Designing a minibinder for a Porphyromonas DUF177 protein

A loop phenylalanine, surrounded by hydrophobic binder side chains in the starting model, is the landmark of this site on a DUF177 domain-containing protein from Porphyromonas. Nearby lie a target helix and an acidic tail, which pairs with the first strand of the 63-residue binder. All structures and binding outcomes here come from computation, not from experiment.

Target sequence: MNAYTISFKSIKQDEETFEFPLDSGFWKRQESDEILDGDVMAIVHVAHGAGGTFELELDFQGTVSVACHRCTAPLTVDVDSVSELVVKYGDEYLDNGDDLIIIPEREGTLDLSEIMYELVLFSLPFTCKHPIDECNPEMLKYLAGSEEAEEDADEWEVDEE

Starting binder: QRYILILRRRIRRPSRKERRSIFRLFREAALAFMERNGFEVISYRFRPRDDAIMRIRIRRRRQ

Predicted starting complex, target first:
């Protein structure tokens, strides 16, 4: 059991709070090209919900270092976000991306490390760029992956609002 | 004038690693499209559910 795991069997009160520092070691273990480093505090509030569920509110505050979307050199970005998640018991682990996670009741634990990484990643501004005069101009030639991503999308449309 | 750019991947029960990959690919495709066509982002939302969907509100850049 790592430092980012919650045991739901141990939560007897109506509500409990956990603190997870997401330090340099955390980001290195995620091995991501996108979030290079960071100093973020995750505060996780867990409350009993309807039907025997657990309702999680995850509050992230701090900073991360990301690859600039223009030049790939490091850029510091503030993190200040709140996410919500529901956990319930079931027969086997299931995480299908609809803010509900099912865990086996026998173990009653959930490792939040990959979940917290994802939630921070999705909370970042859509574009993270230096001012253009501070970017490495040779890297501006590499909008790499954009054409590949278009091939991977099943539907792709633009509508007037 | 505002527009909505929508990207969808037909997928069931995506793993967390698949969600990361789809998110990155959608963002890269959207940024390339906006650069080629002179748009900038107003806001966006990514829902990594069964069928991953990214919706991006955009507007034309002023020259």
């Amino acid at each position: 059991m790592n430092a980012y795991t919650i045991s739901f069997k141990s939560i007897k009160q109506d509500e409990e709070t956990f603190e997870f520092p997401l330090d340099s070691g955390f980001w290195k273990r995620q091995e991501s090209d996108e979030i290079l480093d960071g100093d973020v505090m995750a505060i996780v509030h867990v409350a009993h919900g309807a039907g025997g569920t657990f309702e999680l509110e995850l509050d992230f505050q701090g900073t991360v270092s990301v690859a600039c979307h223009r030049c790939t050199a490091p850029l510091t970005v503030d993190v200040d976000s709140v996410s919500e998640l529901v956990v319930k018991y079931g027969d086997e682990y299931l995480d299908n991306g609809d803010d509900l996670i099912i865990i086996p009741e026998r173990e009653g634990t959930l490792d939040l490390s990959e979940i917290m990484y994802e939630l921070v990643l999705f909370s970042l501004p859509f574009t993270c760029k230096h001012p253009i005069d501070e970017c490495n101009p040779e890297m501006l030639k590499y909008l790499a992956g954009s054409e590949e991503a278009e091939e991977d999308a099943d539907e792709w449309e633009v509508d007037e609002e | 004038q505002r527009y909505i750019l929508i990207l969808r991947r037909r997928i069931r029960r995506p793993s967390r690693k698949e969600r990361r990959s789809i998110f990155r690919l959608f963002r890269e495709a959207a940024l390339a499209f906006m650069e080629r066509n002179g748009f900038e982002v107003i806001s966006y939302r990514f829902r990594p559910r069964d069928d991953a969907i990214m919706r991006i509100r955009i507007r034309r850049r002023r020259q």

Substitutions are always in the binder. Each design is made from and compared with the baseline, the best design so far.

Design 1. Tyr3→His + Arg16→Asp + Phe23→Tyr. Tyr3 lies against target Val158 to Glu160, Arg16 forms salt bridges with target Asp95 and Glu118, and Phe23 rests on target Leu121 and Phe122. Predicted affinity falls sharply, and no reliable complex emerges. An aspartate facing acidic residues is a plausible cause, though both aromatic changes could contribute.

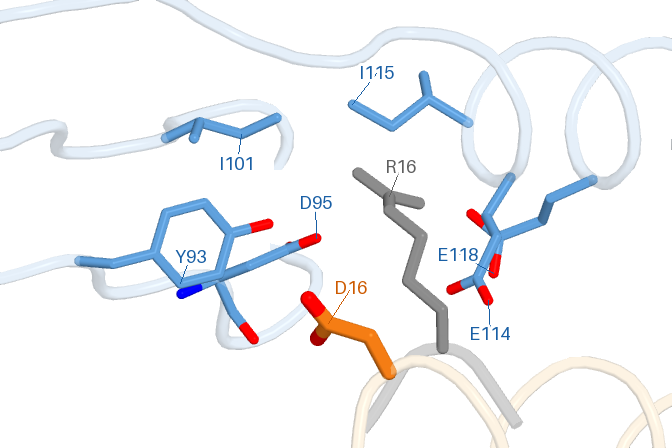
Arg16→Asp, overlaid on the baseline pose near target Asp95, Glu114 and Glu118, with the old side chain gray, the new one orange and target residues blue. Throughout, dashed lines are the polar contacts of just the one model drawn; the discussion ignores those that don't recur across predictions.

Design 2. Ile6→Thr + Arg16→Ser. Ile6, in the first strand, meets target Glu157 through both backbone and side chain; Arg16, in the helix, pairs with target Asp95 and Glu118. Predicted binding is greatly improved, and this becomes the baseline. Thr6 keeps the backbone hydrogen bond, while Ser16 touches target Glu114 and hydrogen-bonds to Glu118. A compact hydroxyl may fit here better than a long cation, and threonine suits strands, but the two effects cannot be separated.

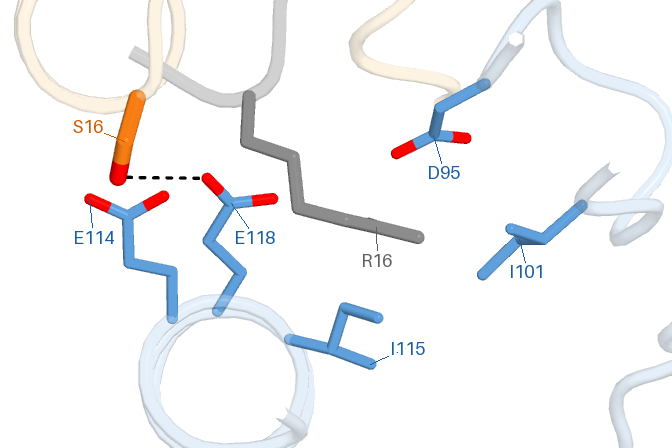
Arg16→Ser beside target Asp95, Glu114 and Glu118.

Design 3. Ile4→Met + Leu7→Ala. In the first strand, Ile4 bonds to the backbone of target Asp159 and touches Glu161, while Leu7 contacts target Ala153 and Trp156. The pair is predicted to impair binding. Met4 keeps only the backbone bond, Ala7 reaches only Trp156, and binder Arg8 loses its salt bridge to target Glu155. Reduced packing probably loosens the paired strands.

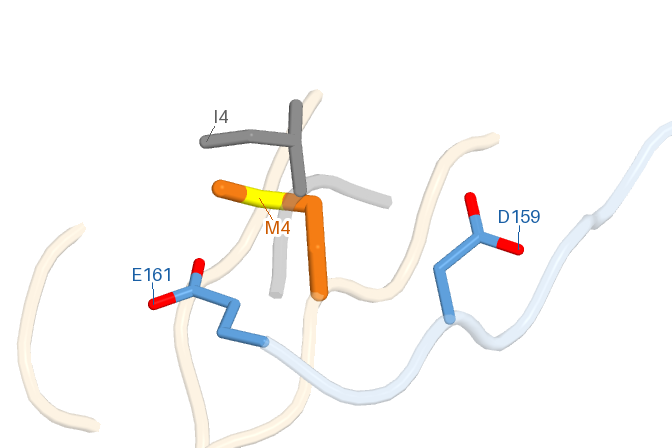
Ile4→Met beside target Asp159 and Glu161.

Design 4. Ser16→Ala + Leu25→Gln + Arg49→Gly. Ser16 hydrogen-bonds to target Glu118, Leu25 touches target Asp152, and Arg49 lies along the target loop from Asp95 to Gly97, pairing with the aspartate. Predicted affinity decreases steeply, with no dependable pose. Alanine cannot make the serine's hydrogen bond, but any of the three changes might be responsible.

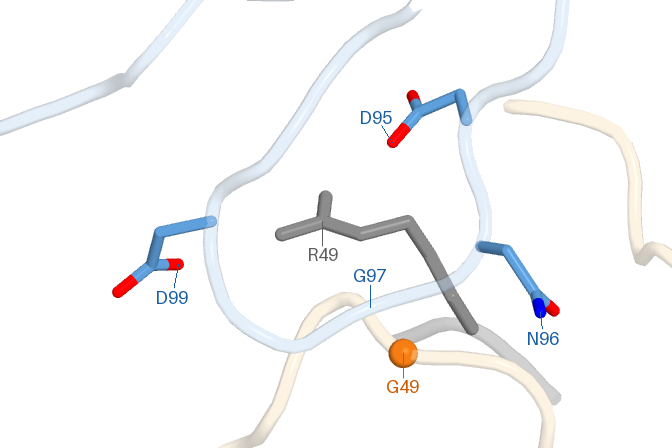
Arg49→Gly, overlaid on the baseline pose near target Asp95, Asn96 and Gly97.

Design 5. Arg2→Ala + Ile4→Gln + Arg13→Gln. Arg2 and Ile4 hold the end of the target tail at Asp159 and Glu161, and Arg13, in a loop, forms a salt bridge with target Glu92. The set is expected to reduce affinity greatly, and the model cannot place the binder with confidence. Removing positive charge and a strand-favoring isoleucine may weaken the hold on this acidic surface.

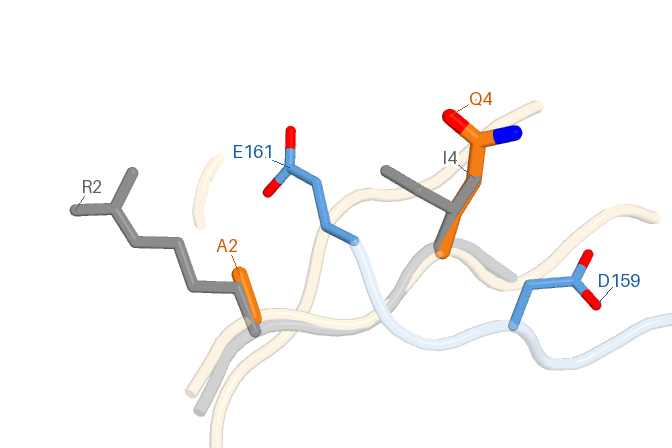
Ile4→Gln and Arg2→Ala, overlaid on the baseline pose near target Asp159 and Glu161.

Design 6. Arg19→Ser + Phe46→Leu. Arg19 reaches from the helix to a salt bridge with target Glu118, and Phe46, in the second strand, sits against target Phe122. Predicted binding is much reduced, with no trustworthy complex. The likely costs are a charge pair and an aromatic contact, both on the same target helix.

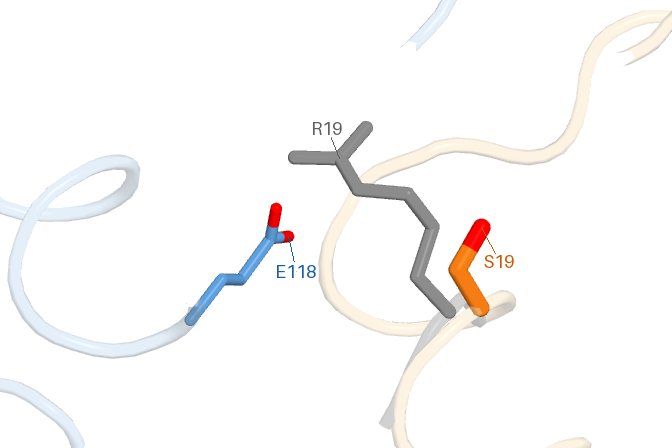
Arg19→Ser beside target Glu118.

Design 7. Ile4→Arg + Arg49→Tyr. Ile4 contacts target Asp159 and Glu161; Arg49 lines the target loop and pairs with Asp95. Predicted affinity drops a long way. Arg4 retains the isoleucine's contacts, and Tyr49 stays on the loop, exchanging the salt bridge for a hydrogen bond to target Glu118. Binder Arg2 and Leu7 lose some packing on the tail, but the contacts hardly explain so large a decline.

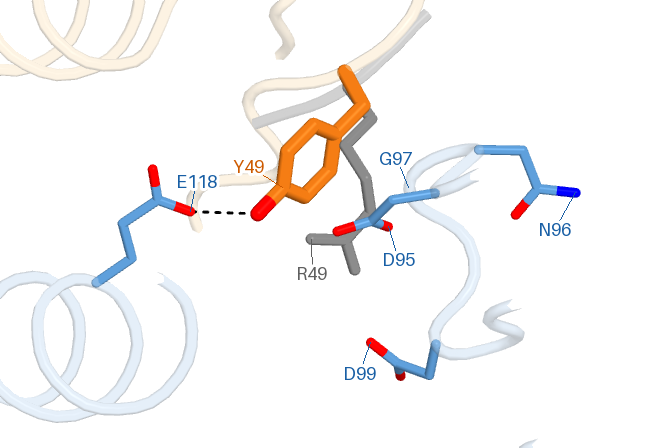
Arg49→Tyr with target Asp95, Asn96, Gly97 and Glu118.

Design 8. Ile4→Arg + Arg8→Asn + Pro48→Trp. Ile4 touches target Glu161, Arg8 has backbone bonds to target Asp154 and Glu155 plus a salt bridge to the latter, and Pro48 rests on target Phe122. Predicted affinity decreases. Arg4 gains a salt bridge to Glu161, but Asn8 keeps only the backbone bond to Glu155, and Trp48 merely grazes target Asn96 to Asp98. The new charge pair apparently cannot offset the losses.

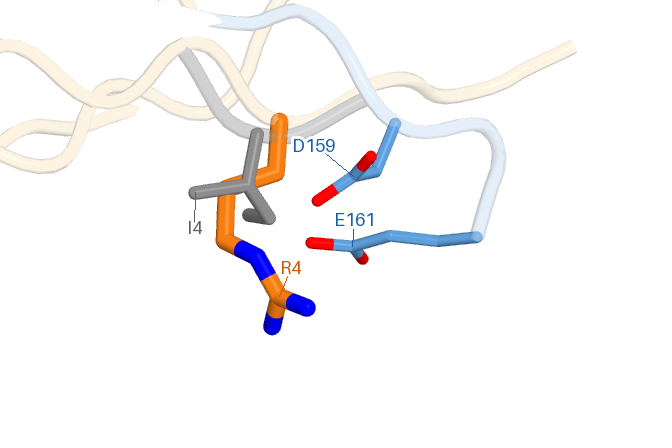
Ile4→Arg with target Asp159 and Glu161.

Design 9. Phe26→Lys + Ala30→Gln + Pro48→Glu. The original residues make nonpolar contacts with target Ala153, Phe126 and Phe122, respectively. The combination is predicted to impair binding severely and yields no credible pose. Polar side chains probably suit these contacts poorly, and glutamine may crowd Phe126.

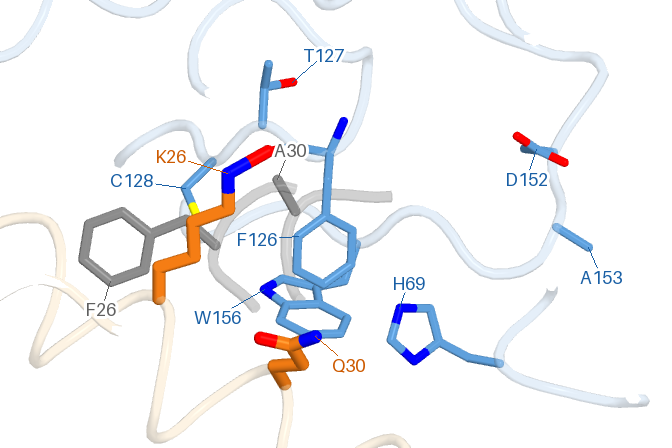
Phe26→Lys and Ala30→Gln near target Phe126, Ala153 and Trp156.

Design 10. Phe26→Val + Arg57→Glu. Phe26 touches target Ala153, and Arg57, in the third strand, forms a salt bridge with target Glu161. Predicted binding is reduced. The binder shifts, and neither new residue holds a lasting target contact. Lost bulk and reversed charge could each weaken the grip on the tail.

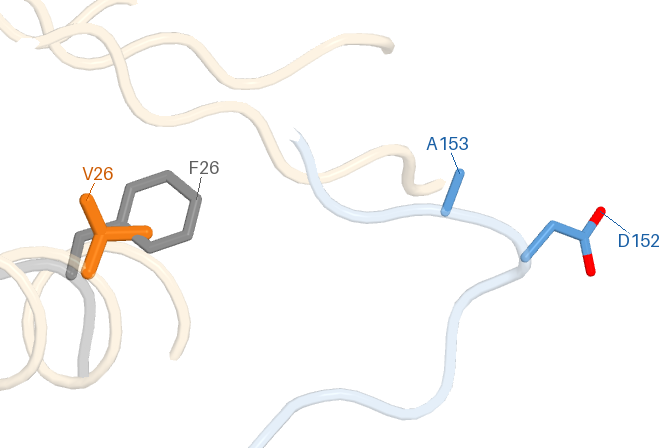
Phe26→Val beside target Asp152 and Ala153.

Design 11. Ser21→Glu + Leu25→Gln + Arg49→Gly. Ser21, in the helix, has no persistent target contact; Leu25 touches target Asp152, and Arg49 pairs with target Asp95. Predicted affinity rises, and all three substitutions enter the baseline. Glu21 stays clear of the target, while Gln25 and Gly49 only brush it. Binder Arg19 gains a hydrogen bond to the backbone of Asp95, perhaps using room left by Arg49, and binder Arg36 pairs with target Glu147. Design 4 shares two of these substitutions, so its decline probably reflects Ala16, the absence of Glu21, or both.

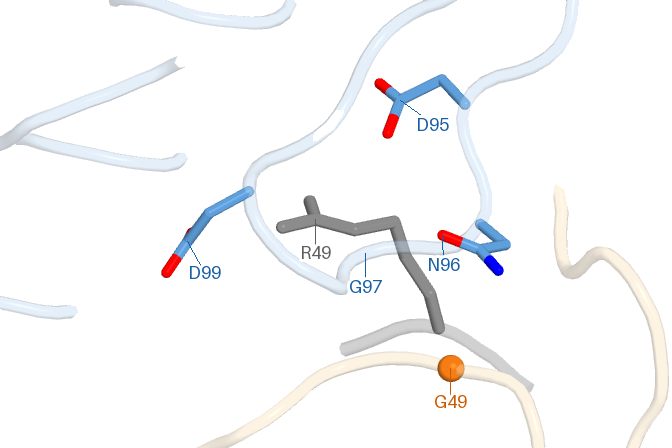
Arg49→Gly beside target Asp95, Asn96 and Gly97.

Design 12. Arg27→Lys + Glu28→Arg. In the helix, Arg27 pairs with target Glu34 and lies against Phe126, while Glu28 has only slight contact with target Ser146. Predicted affinity falls heavily, leaving no well-defined complex. Lysine preserves the charge, so the reversal at position 28, in an already arginine-rich binder, is the likelier cause.

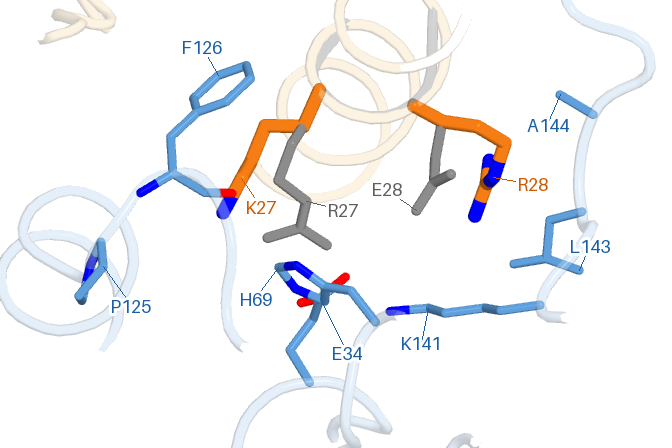
Arg27→Lys and Glu28→Arg, overlaid on the baseline pose near target Glu34, His69 and Phe126.

Design 13. Ser16→Ala + Gln25→Ala. Ser16 touches target Glu114 and hydrogen-bonds to Glu118; Gln25 skims target Glu150. The pair is expected to reduce affinity. Ala16 keeps the Glu114 contact without the hydrogen bond, Ala25 leaves the interface, and binder Arg19 and Arg36 release target Asp95 and Glu147. Together with design 4, this suggests that the serine hydroxyl matters, although it is never removed alone.

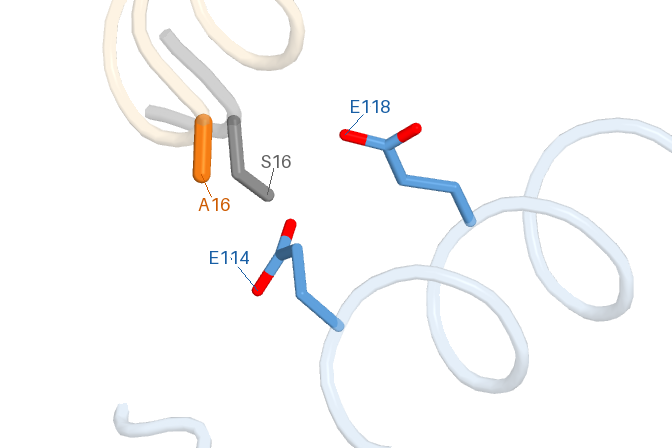
Ser16→Ala with target Glu114 and Glu118.

Design 14. Arg9→Thr + Phe46→Met + Asp50→Leu. Arg9 forms a salt bridge with target Asp154, Phe46 sits on target Phe122, and Asp50 touches target Asn96. Predicted binding is strongly reduced, and the binder adopts a different pose. Met46 now meets target Gly97 to Asp99, Thr9 faintly contacts target Val158 and Glu160, and Leu50 has no stable partner. As in design 6, the ring at position 46 may be needed to seat the binder.

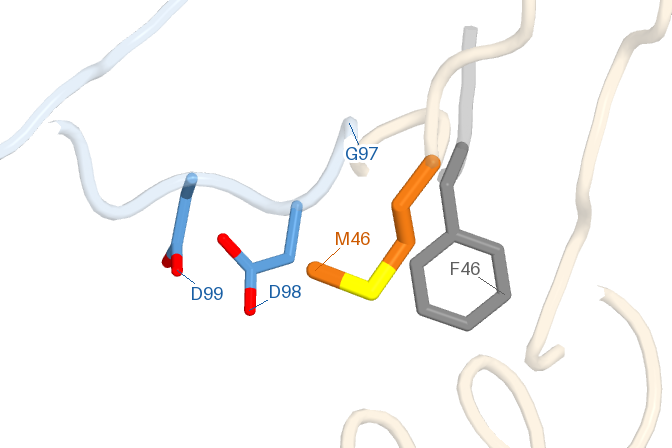
Phe46→Met near target Gly97, Asp98 and Asp99, with the old binder overlaid on the new pose.

Design 15. Arg27→Lys + Ala30→Gly + Glu35→Asp. Arg27 contacts target Glu34 and Phe126, Ala30 also touches Phe126, and Glu35 has no regular target partner. Predicted binding is essentially unchanged, so the baseline stays. Lys27 still lies against Phe126 and hydrogen-bonds to its backbone, possibly compensating for the lost salt bridge; Gly30 and Asp35 make no lasting contact. This tolerance of lysine points further to Arg28 as the problem in design 12.

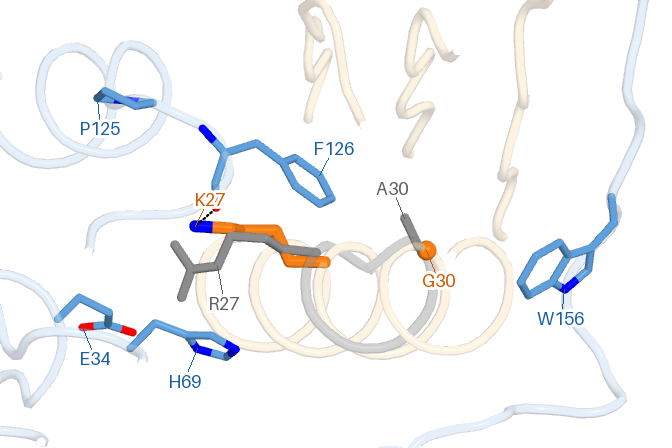
Arg27→Lys and Ala30→Gly near target Glu34, Pro125 and Phe126.

Design 16. Tyr3→Ile + Tyr44→Arg. Tyr3 covers target Val158 to Glu160. Tyr44, in the second strand, touches target Phe126 and hydrogen-bonds to the backbone of Phe122 and Leu124. A large decrease in affinity is predicted, and no convincing pose is found. Arginine probably cannot reproduce that pairing of ring and hydroxyl, though Tyr3 is also replaced in design 1 and may matter too.

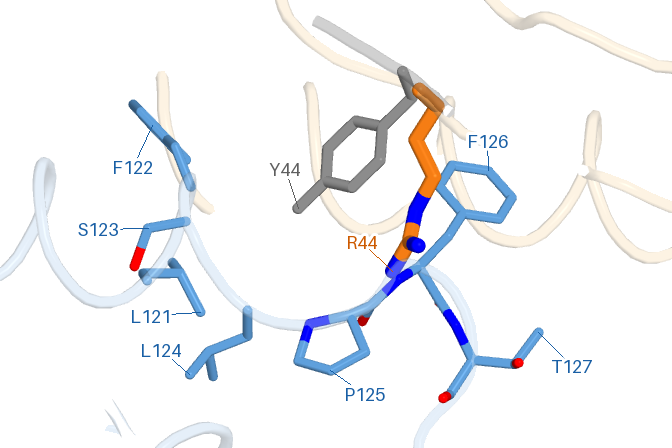
Tyr44→Arg, overlaid on the baseline pose near target Phe122, Leu124 and Phe126.

Design 17. Arg27→Lys + Ala29→Ile + Ile56→Val. Arg27 pairs with target Glu34 and, like Ile56, touches target Phe126; Ala29 meets target Trp156. Predicted affinity stays about level, and the baseline is kept. Lys27 again bonds to the Phe126 backbone, Val56 preserves its packing, and Ile29 contacts target Ala149 and Ala153 instead. New hydrogen bonds along the tail seem to balance salt bridges lost by binder Arg9 and Arg36.

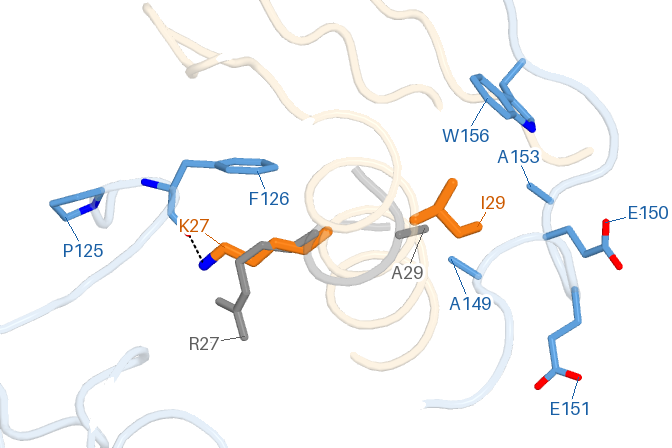
Arg27→Lys and Ala29→Ile with target Phe126, Ala149, Ala153 and Trp156.

Design 18. Ile4→Lys + Arg8→His + Arg24→Tyr. Ile4 contacts target Asp159 and Glu161, Arg8 forms a salt bridge with target Glu155, and Arg24 just reaches target Glu34. Predicted affinity falls. Lys4 keeps the existing contacts, His8 hydrogen-bonds to Glu155 in place of the salt bridge, and Tyr24 settles on target Leu121. Weaker charge pairing at position 8 may contribute, as may the loss of isoleucine's strand preference.

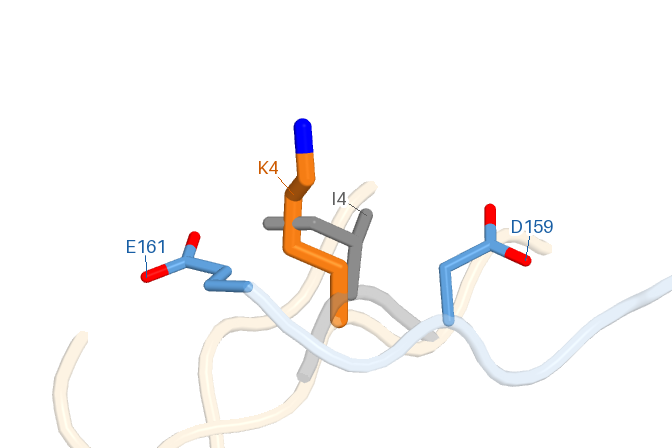
Ile4→Lys beside target Asp159 and Glu161.

Design 19. Leu5→Gln + Phe26→Tyr + Arg57→Glu. Leu5 lies on target Trp156, Phe26 lightly touches target Asp154, and Arg57 pairs with target Glu161. Predicted binding is greatly reduced. Gln5 remains against Trp156, Tyr26 has no consistent contact, and Glu57 sits close to the like charge of Glu161. Binder Arg2, Ile4 and Arg8 all lose tail contacts, suggesting that repulsion and a more polar neighbor for the tryptophan disturb the strand pairing.

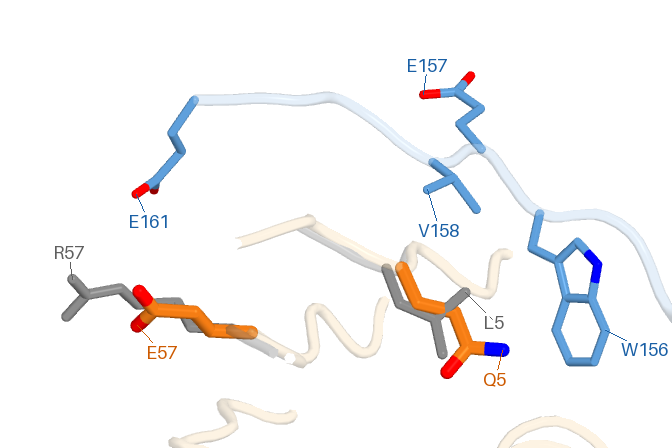
Leu5→Gln and Arg57→Glu with target Trp156, Val158 and Glu161.

The best design overall is design 11, which carries Ile6→Thr + Arg16→Ser + Ser21→Glu + Leu25→Gln + Arg49→Gly. Its predicted binding is greatly improved over the start, and its interface is modelled with confidence.

Final binder: QRYILTLRRRIRRPSSKERREIFRQFREAALAFMERNGFEVISYRFRPGDDAIMRIRIRRRRQ

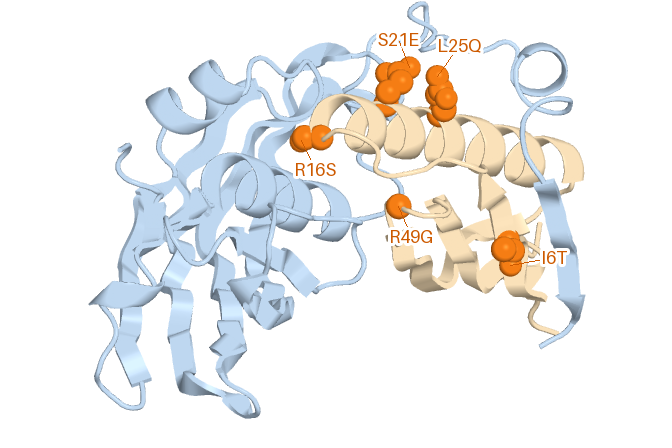
The final complex, with the target pale blue, the binder pale orange and side chains that differ from the start as orange spheres.

Because substitutions always come in groups, preferences at single positions are inferences. The predictions favor a hydrophobic surround for target Phe126, supplied by binder Ala30, Leu31, Met34, Val41, Tyr44, Met54 and Ile56. Tyr44 also bonds to the target backbone, and binder Phe23 and Phe46 cover target Phe122. Near the target's acidic Glu118 and Asp95, they favor a small hydroxyl at binder position 16 and arginine at 19, with glycine accepted at 49.

Along the target tail, the predictions favor an intact paired strand, with binder Tyr3 and Ile4 retained and Leu5, Leu7 and Phe33 against target Trp156. Binder Arg8, Arg9 and Arg57 supply positive charges for target Glu155, Asp154 and Glu161. Lysine at binder position 27 and valine at 56 appear tolerated. The changes to avoid are acids at binder positions 16 and 57, arginine at 28, replacement of the aromatics at 26, 44 and 46, and polar residues in the nonpolar contacts. Despite the target's acidity, extra positive charge is not reliably favored.